Mutating a minibinder against a NifU N-terminal domain

The target, a NifU N-terminal domain-containing protein from an Acidobacteriota bacterium: MNQYSETFLDHYRRPRNLGDLVDSDAVAIVHNEICGDVLRVAIAVEPDTEAERRRIIAIRFKAYGCAATIAVASVISEMVVGTRVADIDRIDDDDVVAALDGLPAGRIHAVVLGRAALREAIAQLS

The 63-residue starting binder: QDTRFAKIILKMIAAGLTDDDHVPANGSISEKELEVILKLYEENKDNPKIQKKLEKIIKEAEQ

This is the structural model for those sequences.
């Protein structure tokens, strides 16, 4: 009996945007003190005279955790390429869950962690 | 080369926070980070719980 969708399993088995990012503009490392998940996000942005209009042009992540931590980081990385840094908060928990075609409620901490890593990386751009 | 990712993982393992299903995503552990992990593995041969978790990381990094 499979609790995870085929979309989730694809992101877990073939994570997008894995690794280091050469010439990144910001790097954040976050962790969950309850279950010890660790997520590192590196981003590069397109220059713009208006800081808030800058778009994410590349993202890479490194992850240590359960399948949900990995799959969530993968799908978030896909969703945010081409997005303005000012618009990142428009992607909410339900959007990430929908992009994976479902996620067990007990795994929502992975979404919280993935979004936290992205926010921390963006905060370093300021 | 930055090894902070590995060092935080090791802190979580040492604190007993990680579950048995925890693995690094393939390619997350750099060569420098693997060196740090291997050294700690040798230093912790007396602790089977920590060794089991470090062995999983080493196995994934060496693929």
């Amino acid at each position: 009996m499979n609790q995870y969708s085929e979309t989730f399993l694809d992101h877990y088995r073939r994570p997008r945007n894995l690794g280091d990012l050469v010439d990144s503009d910001a790097v954040a490392i976050v962790h969950n003190e309850i279950c010890g998940d660790v997520l590192r996000v590196a981003i590069a942005v397109e220059p713009d005279t208006e800081a808030e209009r800058r778009r994410i042009i590349a993202i890479r992540f490194k992850a240590y955790g359960c399948a949900a931590t990995i799959a969530v980081a993968s799908v978030i990385s896909e969703m945010v390429v081409g997005t303005r840094v000012a618009d990142i908060d428009r992607i909410d928990d339900d959007d990430v869950v929908a992009a994976l075609d479902g996620l067990p409620a007990g795994r929502i901490h992975a979404v919280v962690l993935g979004r936290a890593a992205l926010r921390e990386a963006i905060a370093q751009l300021s | 080369q930055d090894t902070r990712f590995a060092k935080i993982i090791l802190k979580m393992i040492a604190a007993g926070l990680t579950d048995d299903d925890h693995v690094p995503a393939n390619g997350s552990i750099s060569e420098k980070e693997l060196e740090v992990i291997l050294k700690l593995y040798e230093e912790n041969k007396d602790n089977p719980k920590i060794q089991k978790k470090l062995e999983k990381i080493i196995k994934e990094a060496e693929q």

The site is a β-sheet face and its neighbouring loops. The binder's first helix lies across target I29, H31 and V38, a short binder strand pairs with the backbone of target A63 and G65, and several binder side chains gather around target Y64. All structures and binding changes here are computed, and none has been checked by measurement. Each variant is made from, and compared with, the best design so far, the incumbent.

1. I8Q/D21E. In the first helix, I8 rests against target I29, H31 and V38, while loop residue D21 grazes target G65, C66 and R107. The short version: likely better binding. Q8 keeps those neighbours and adds a hydrogen bond to H31, whereas E21 stays peripheral. An amide may suit the histidine's polar ring, though the mutations are not tested apart. Both are carried forward.

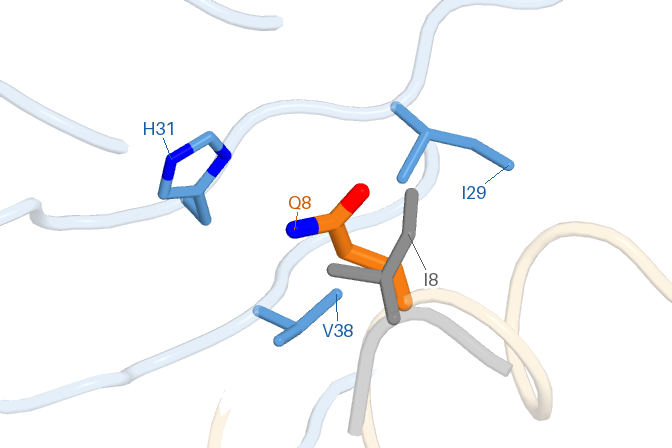
I8Q beside target I29, H31 and V38, with the old side chain gray, the new one orange and target residues blue. Dashes in these pictures mark polar contacts in a single prediction; some don't hold up in repeat predictions, and the text doesn't count them.

2. L17A/A25M. Loop residue L17 touches target G36. On the strand, A25 sits against target L18 and I70 and pairs with the A63 backbone. My guess from the prediction is that binding weakens greatly. A17 makes only glancing contact, and M25 reaches target P15 but loses the backbone bond. Methionine may be too bulky to let the strands pair. The incumbent stays.

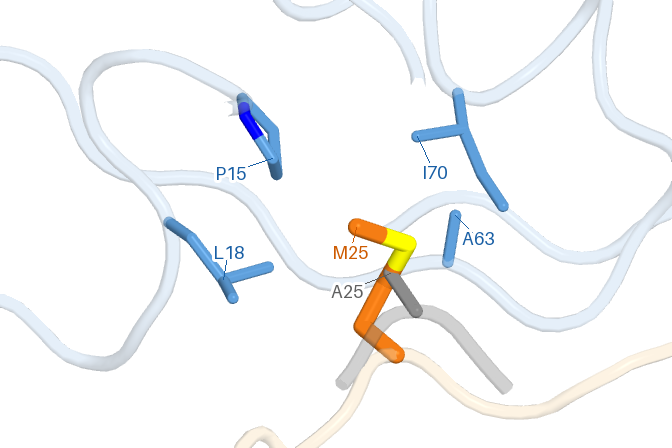
A25M with target P15, L18, A63 and I70.

3. D2Q/F5I. D2 forms a salt bridge with target R40, and helical F5 lies among target V38, R40, K62, A63 and Y64. The pair appears severely detrimental to predicted binding and is dropped. The binder can no longer be placed reliably. I suspect isoleucine cannot cover the surface the ring did, although the missing charge may also matter.

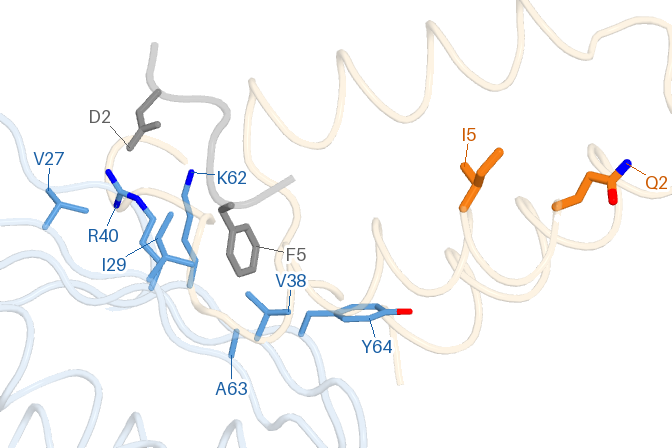
F5I and D2Q laid onto the earlier pose, with target residues including V38, R40, K62 and Y64.

4. K7R/L17K/E60A. L17 touches target G36, while helical K7 and E60 have no lasting target contact. The way I see it, this is a predicted gain for binding. K17 hydrogen-bonds to the backbone of target E33, and the other two still stay clear. Lysine plausibly suits this acidic loop, but cannot be credited alone. All three join the incumbent.

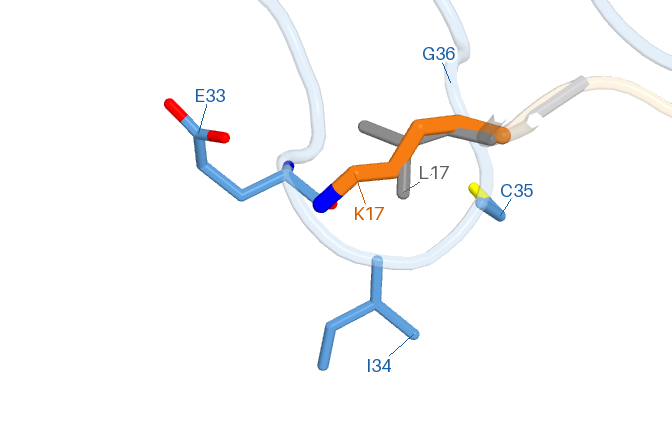
L17K beside target E33, I34, C35 and G36.

5. N26I/K53L. N26, just after the strand, brushes target L18, and K53 in the third helix makes no steady contact. In short, binding is likely much worse. I26 meets target K62 and L53 meets target Y64, but binder S28 loses its backbone bond to K62, and binder E33 approaches the like-charged target D20. A shifted pose may be responsible, rather than either side chain as such. Neither is kept.

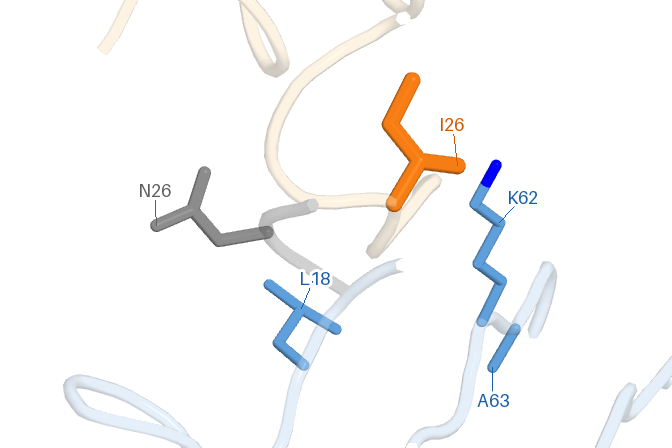
N26I with target L18, K62 and A63, the old binder laid onto the new pose.

6. R4V/S30D. R4 leans on target I29 from the first helix, and loop residue S30 skims target D20 and K62. I expect this pair to weaken binding. V4 still reaches I29 and D30 gains a salt bridge with K62, yet binder S28 loses its backbone bond to that lysine. The new ion pair may come at the expense of the loop's fit. The incumbent holds.

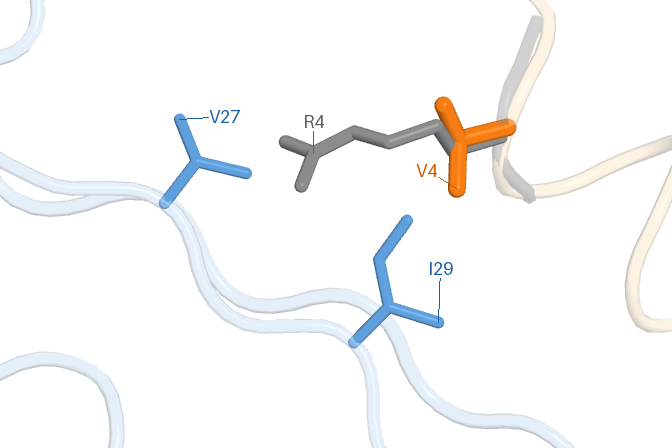
R4V near target V27 and I29.

7. T18S/N26I/E62Q. Loop residue T18 contacts target G36 and Y64, N26 brushes target L18, and binder E62 has no regular partner. The trio appears detrimental to computed binding and is set aside. S18 gives up G36 but hydrogen-bonds to Y64, and I26 meets target K62 while binder S28 eases away from it. Q62 remains free. These exchanges do not clearly explain the decline.

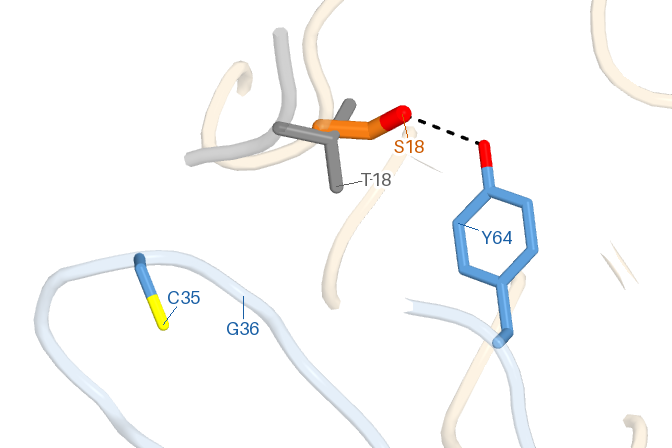
T18S with target C35, G36 and Y64.

8. E21Q/S28N. In the incumbent, E21 forms a salt bridge with target R107. Loop residue S28 nestles against target K62 and hydrogen-bonds with it and with the A63 backbone. As I read the prediction, this is a large loss for binding. Neutral Q21 gives up the bridge, and N28 retains only its backbone bond to K62, perhaps because asparagine fits poorly where serine did. Either could hurt, and neither is kept.

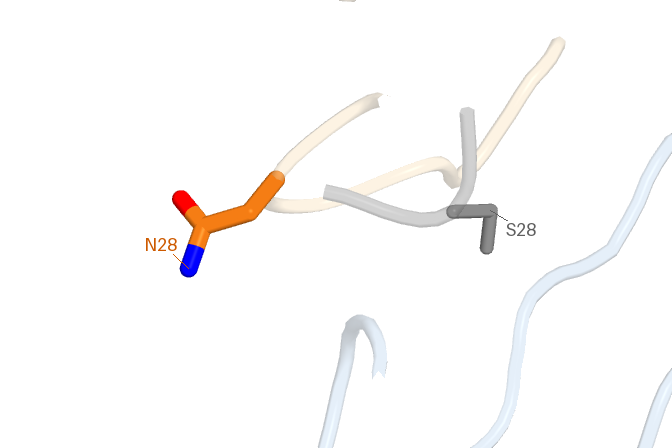
S28N, with the old binder laid onto the new pose and no target residue close enough to draw.

9. A14L/N26I. A14 in the first helix has no steady target contact, and N26 brushes target L18. The short version: likely better binding. L14 stays off the target and I26 only skims it, but binder I13 now meets target Y64, V23 meets target I70, and K17 forms a salt bridge with target E33. Since N26I also appeared in two poorer variants, its effect probably depends on context. Both mutations are carried forward.

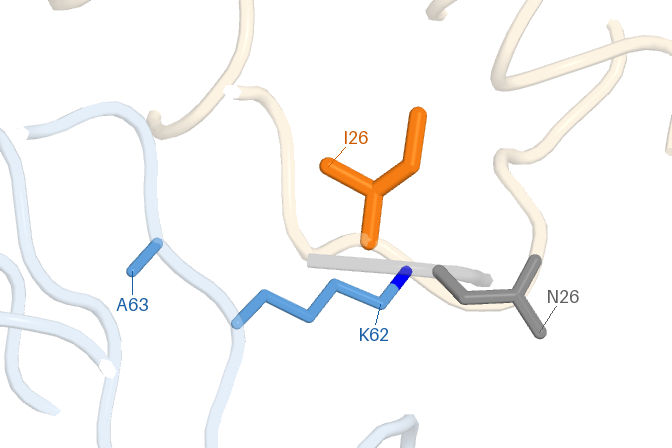
N26I near target K62 and A63, the old binder laid onto the new pose.

10. Q8I/I26N/A60E. These restore three starting residues. Q8 lies against target I29, H31 and V38, I26 skims target L18, G19, K62 and A63, and A60 makes no stable contact. My guess is that modelled binding weakens. I8 keeps the same neighbours, N26 grazes only L18, and E60 stays clear, while binder V23 lets go of target I70. That lost packing may contribute. The incumbent stays.

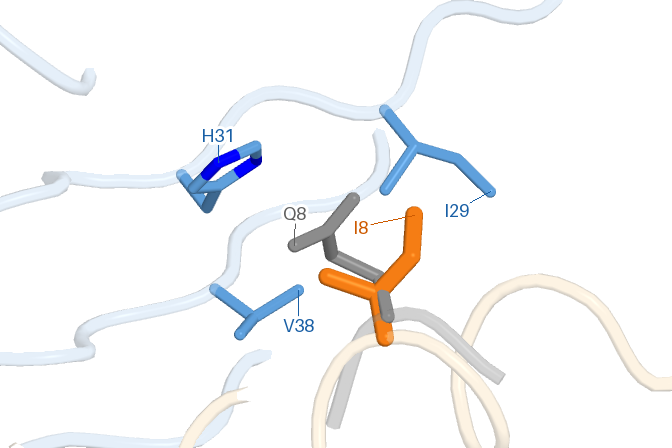
Q8I with target I29, H31 and V38.

11. V23T/P24V. On the strand, V23 pairs with the backbone of target G65 and touches target I70, while P24 rests on target Y64. The pair appears strongly detrimental to predicted binding. T23 preserves both interactions, but V24 hardly reaches Y64, and binder E21 loses its bridge to target R107. I suspect proline's ring, which both packs and stiffens the backbone, is the greater loss. Both are discarded.

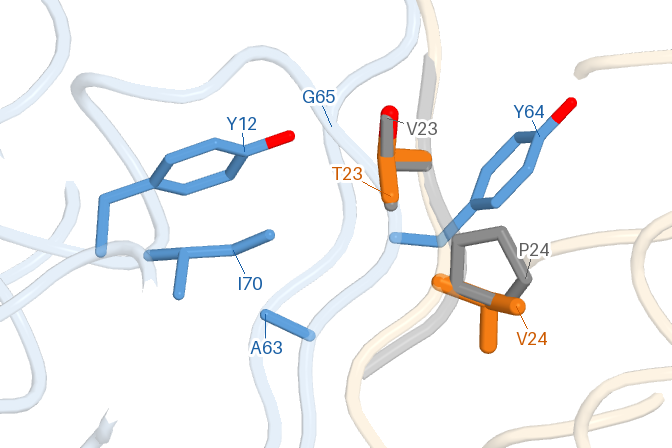
V23T and P24V with target Y12, A63, Y64, G65 and I70.

12. Q8N/V23S. Q8 contacts target I29, H31 and V38, and V23 contacts target G65 and I70. To my eye, this is a predicted loss for binding. N8 falls short of H31, and S23 keeps the G65 backbone bond but leaves I70. Binder A25 also unpairs from target A63. Both side chains are probably too short for their sites, and neither is kept.

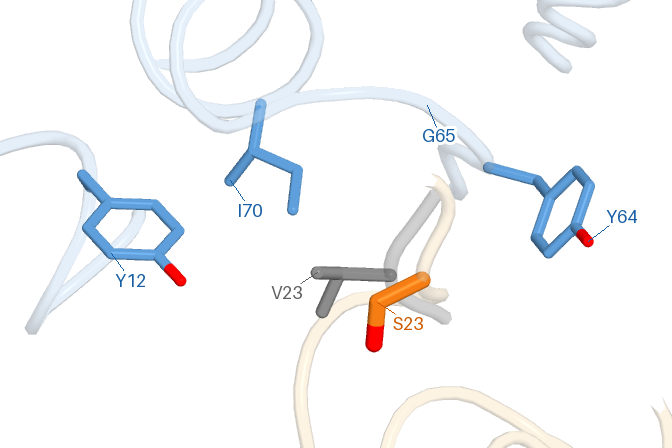
V23S with target Y12, Y64, G65 and I70.

13. I13T/S28A. Helical I13 sits against target Y64, and the S28 backbone hydrogen-bonds to target K62. In brief, binding is likely far worse. T13 loses the tyrosine, A28 loses the bond, and the salt bridges from binder K17 and E21 disappear. Less hydrophobic surface at 13 or the missing hydroxyl at 28 could unsettle the interface. The incumbent stands.

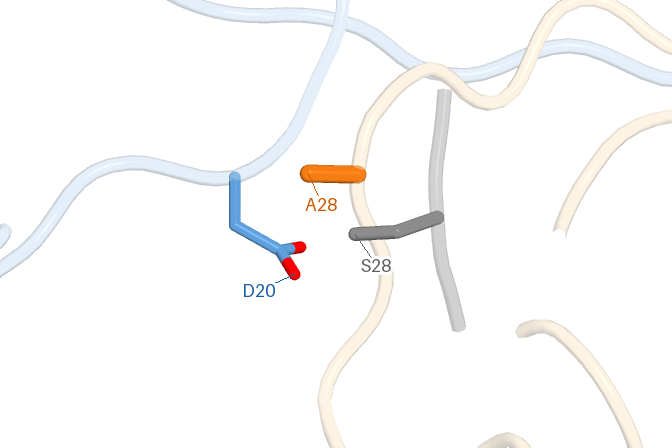
S28A near target D20.

14. I9L/V23R. Helical I9 spans target V38 and Y64, and V23 contacts target G65 and I70. I expect these mutations to weaken binding. L9 keeps only Y64, and R23 holds the G65 backbone bond but abandons I70. Isoleucine and valine branch close to the backbone, which may fill these spots better. The variant is dropped.

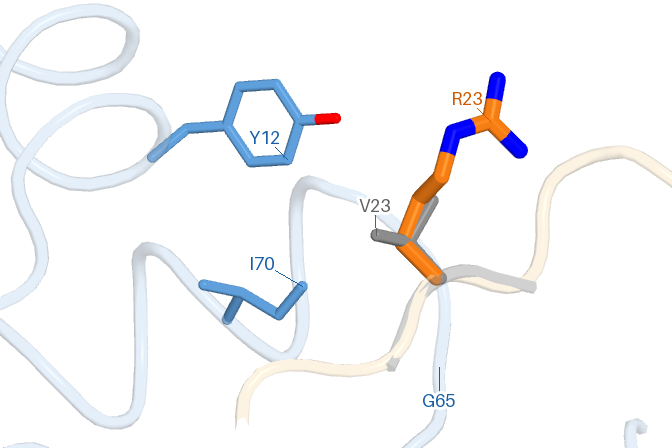
V23R with target Y12, G65 and I70.

15. K17L/I26P. K17 makes a salt bridge with target E33 and a hydrogen bond to its backbone, while I26 skims the target around L18 and K62. The pair appears inconsequential for predicted binding, so the incumbent remains. L17 gives up both polar interactions, but P26 settles against L18 and binder Q8 regains its bond to target H31. Gains and losses may cancel, or the lysine may matter less than its contacts suggest.

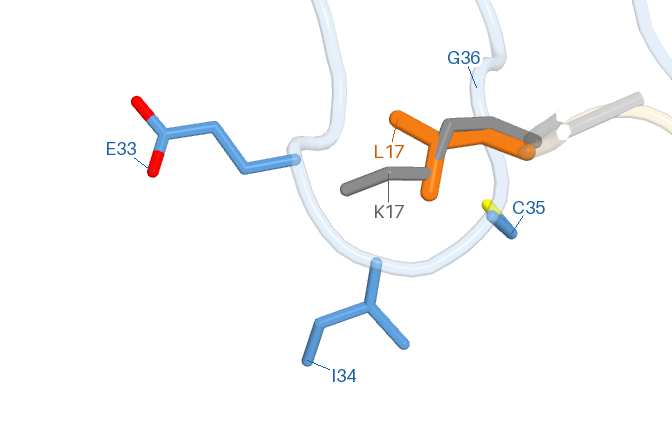
K17L beside target E33, I34, C35 and G36.

16. R4D/I9F/I13M. All lie in the first helix, with R4 on target I29, I9 on target V38 and Y64, and I13 on Y64. The way I see it, this is a heavy predicted loss for binding. No dependable binding arrangement emerges. Phenylalanine may crowd the interface, and aspartate is a poor partner for I29, but the causes cannot be separated. None is kept.

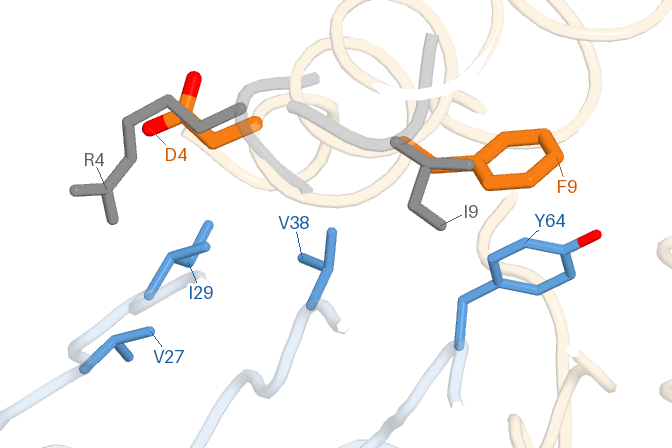
I9F and R4D with target V27, I29, V38 and Y64.

17. T18S/L40V/K53L. T18 contacts target G36 and Y64, L40 in the second helix has no steady target contact, and K53 grazes Y64. The short version: likely better binding. S18 keeps only Y64, V40 stays clear and L53 still just grazes the tyrosine, so the contacts do not explain the gain. T18S and K53L each appeared in a poorer variant earlier, which again suggests context matters. All three are kept.

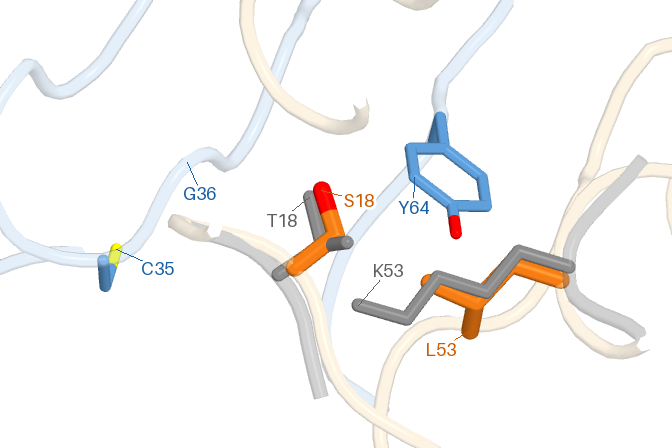
T18S and K53L with target C35, G36 and Y64.

Variant 17 is the best overall, with a confidently modelled interface and far better predicted binding than the start. It carries K7R/I8Q/A14L/L17K/T18S/D21E/N26I/L40V/K53L/E60A.

Its sequence: QDTRFARQILKMILAGKSDDEHVPAIGSISEKELEVILKVYEENKDNPKIQKLLEKIIKAAEQ

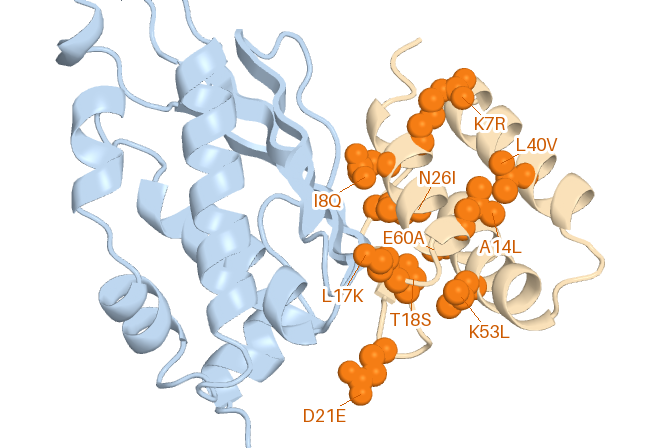
The final complex, with the target pale blue, the binder pale orange and side chains that differ from the start as orange spheres.

For this target, the predictions favor a closely fitted first helix: R4 against target I29, aromatic F5 over target V38, R40, K62 and A63, and M12 at target H31 and G36. Position 8 seems best served by glutamine, which is long enough to reach H31 and can hydrogen-bond to it. Target Y64 collects mostly nonpolar partners in binder I9, I13, P24 and I57, along with S18 and H22. That histidine also hydrogen-bonds to target C35 and D37, though it was never varied.

The predictions also favor intact strand pairing with target G65 and A63, using compact V23 and A25 against target I70, proline between them, and serine at 28 beside target K62. Lysine suits position 17 near target E33, but may be dispensable.

Avoid bulk at 25, very short or charged side chains at 23, and replacements for F5, I9, I13, P24 or S28. All appeared only in variants with weaker predicted binding, though always alongside other mutations. A new salt bridge alone is no assurance of a gain, and mutations at the margins, such as those at 18, 26 and 53, are best judged in combination.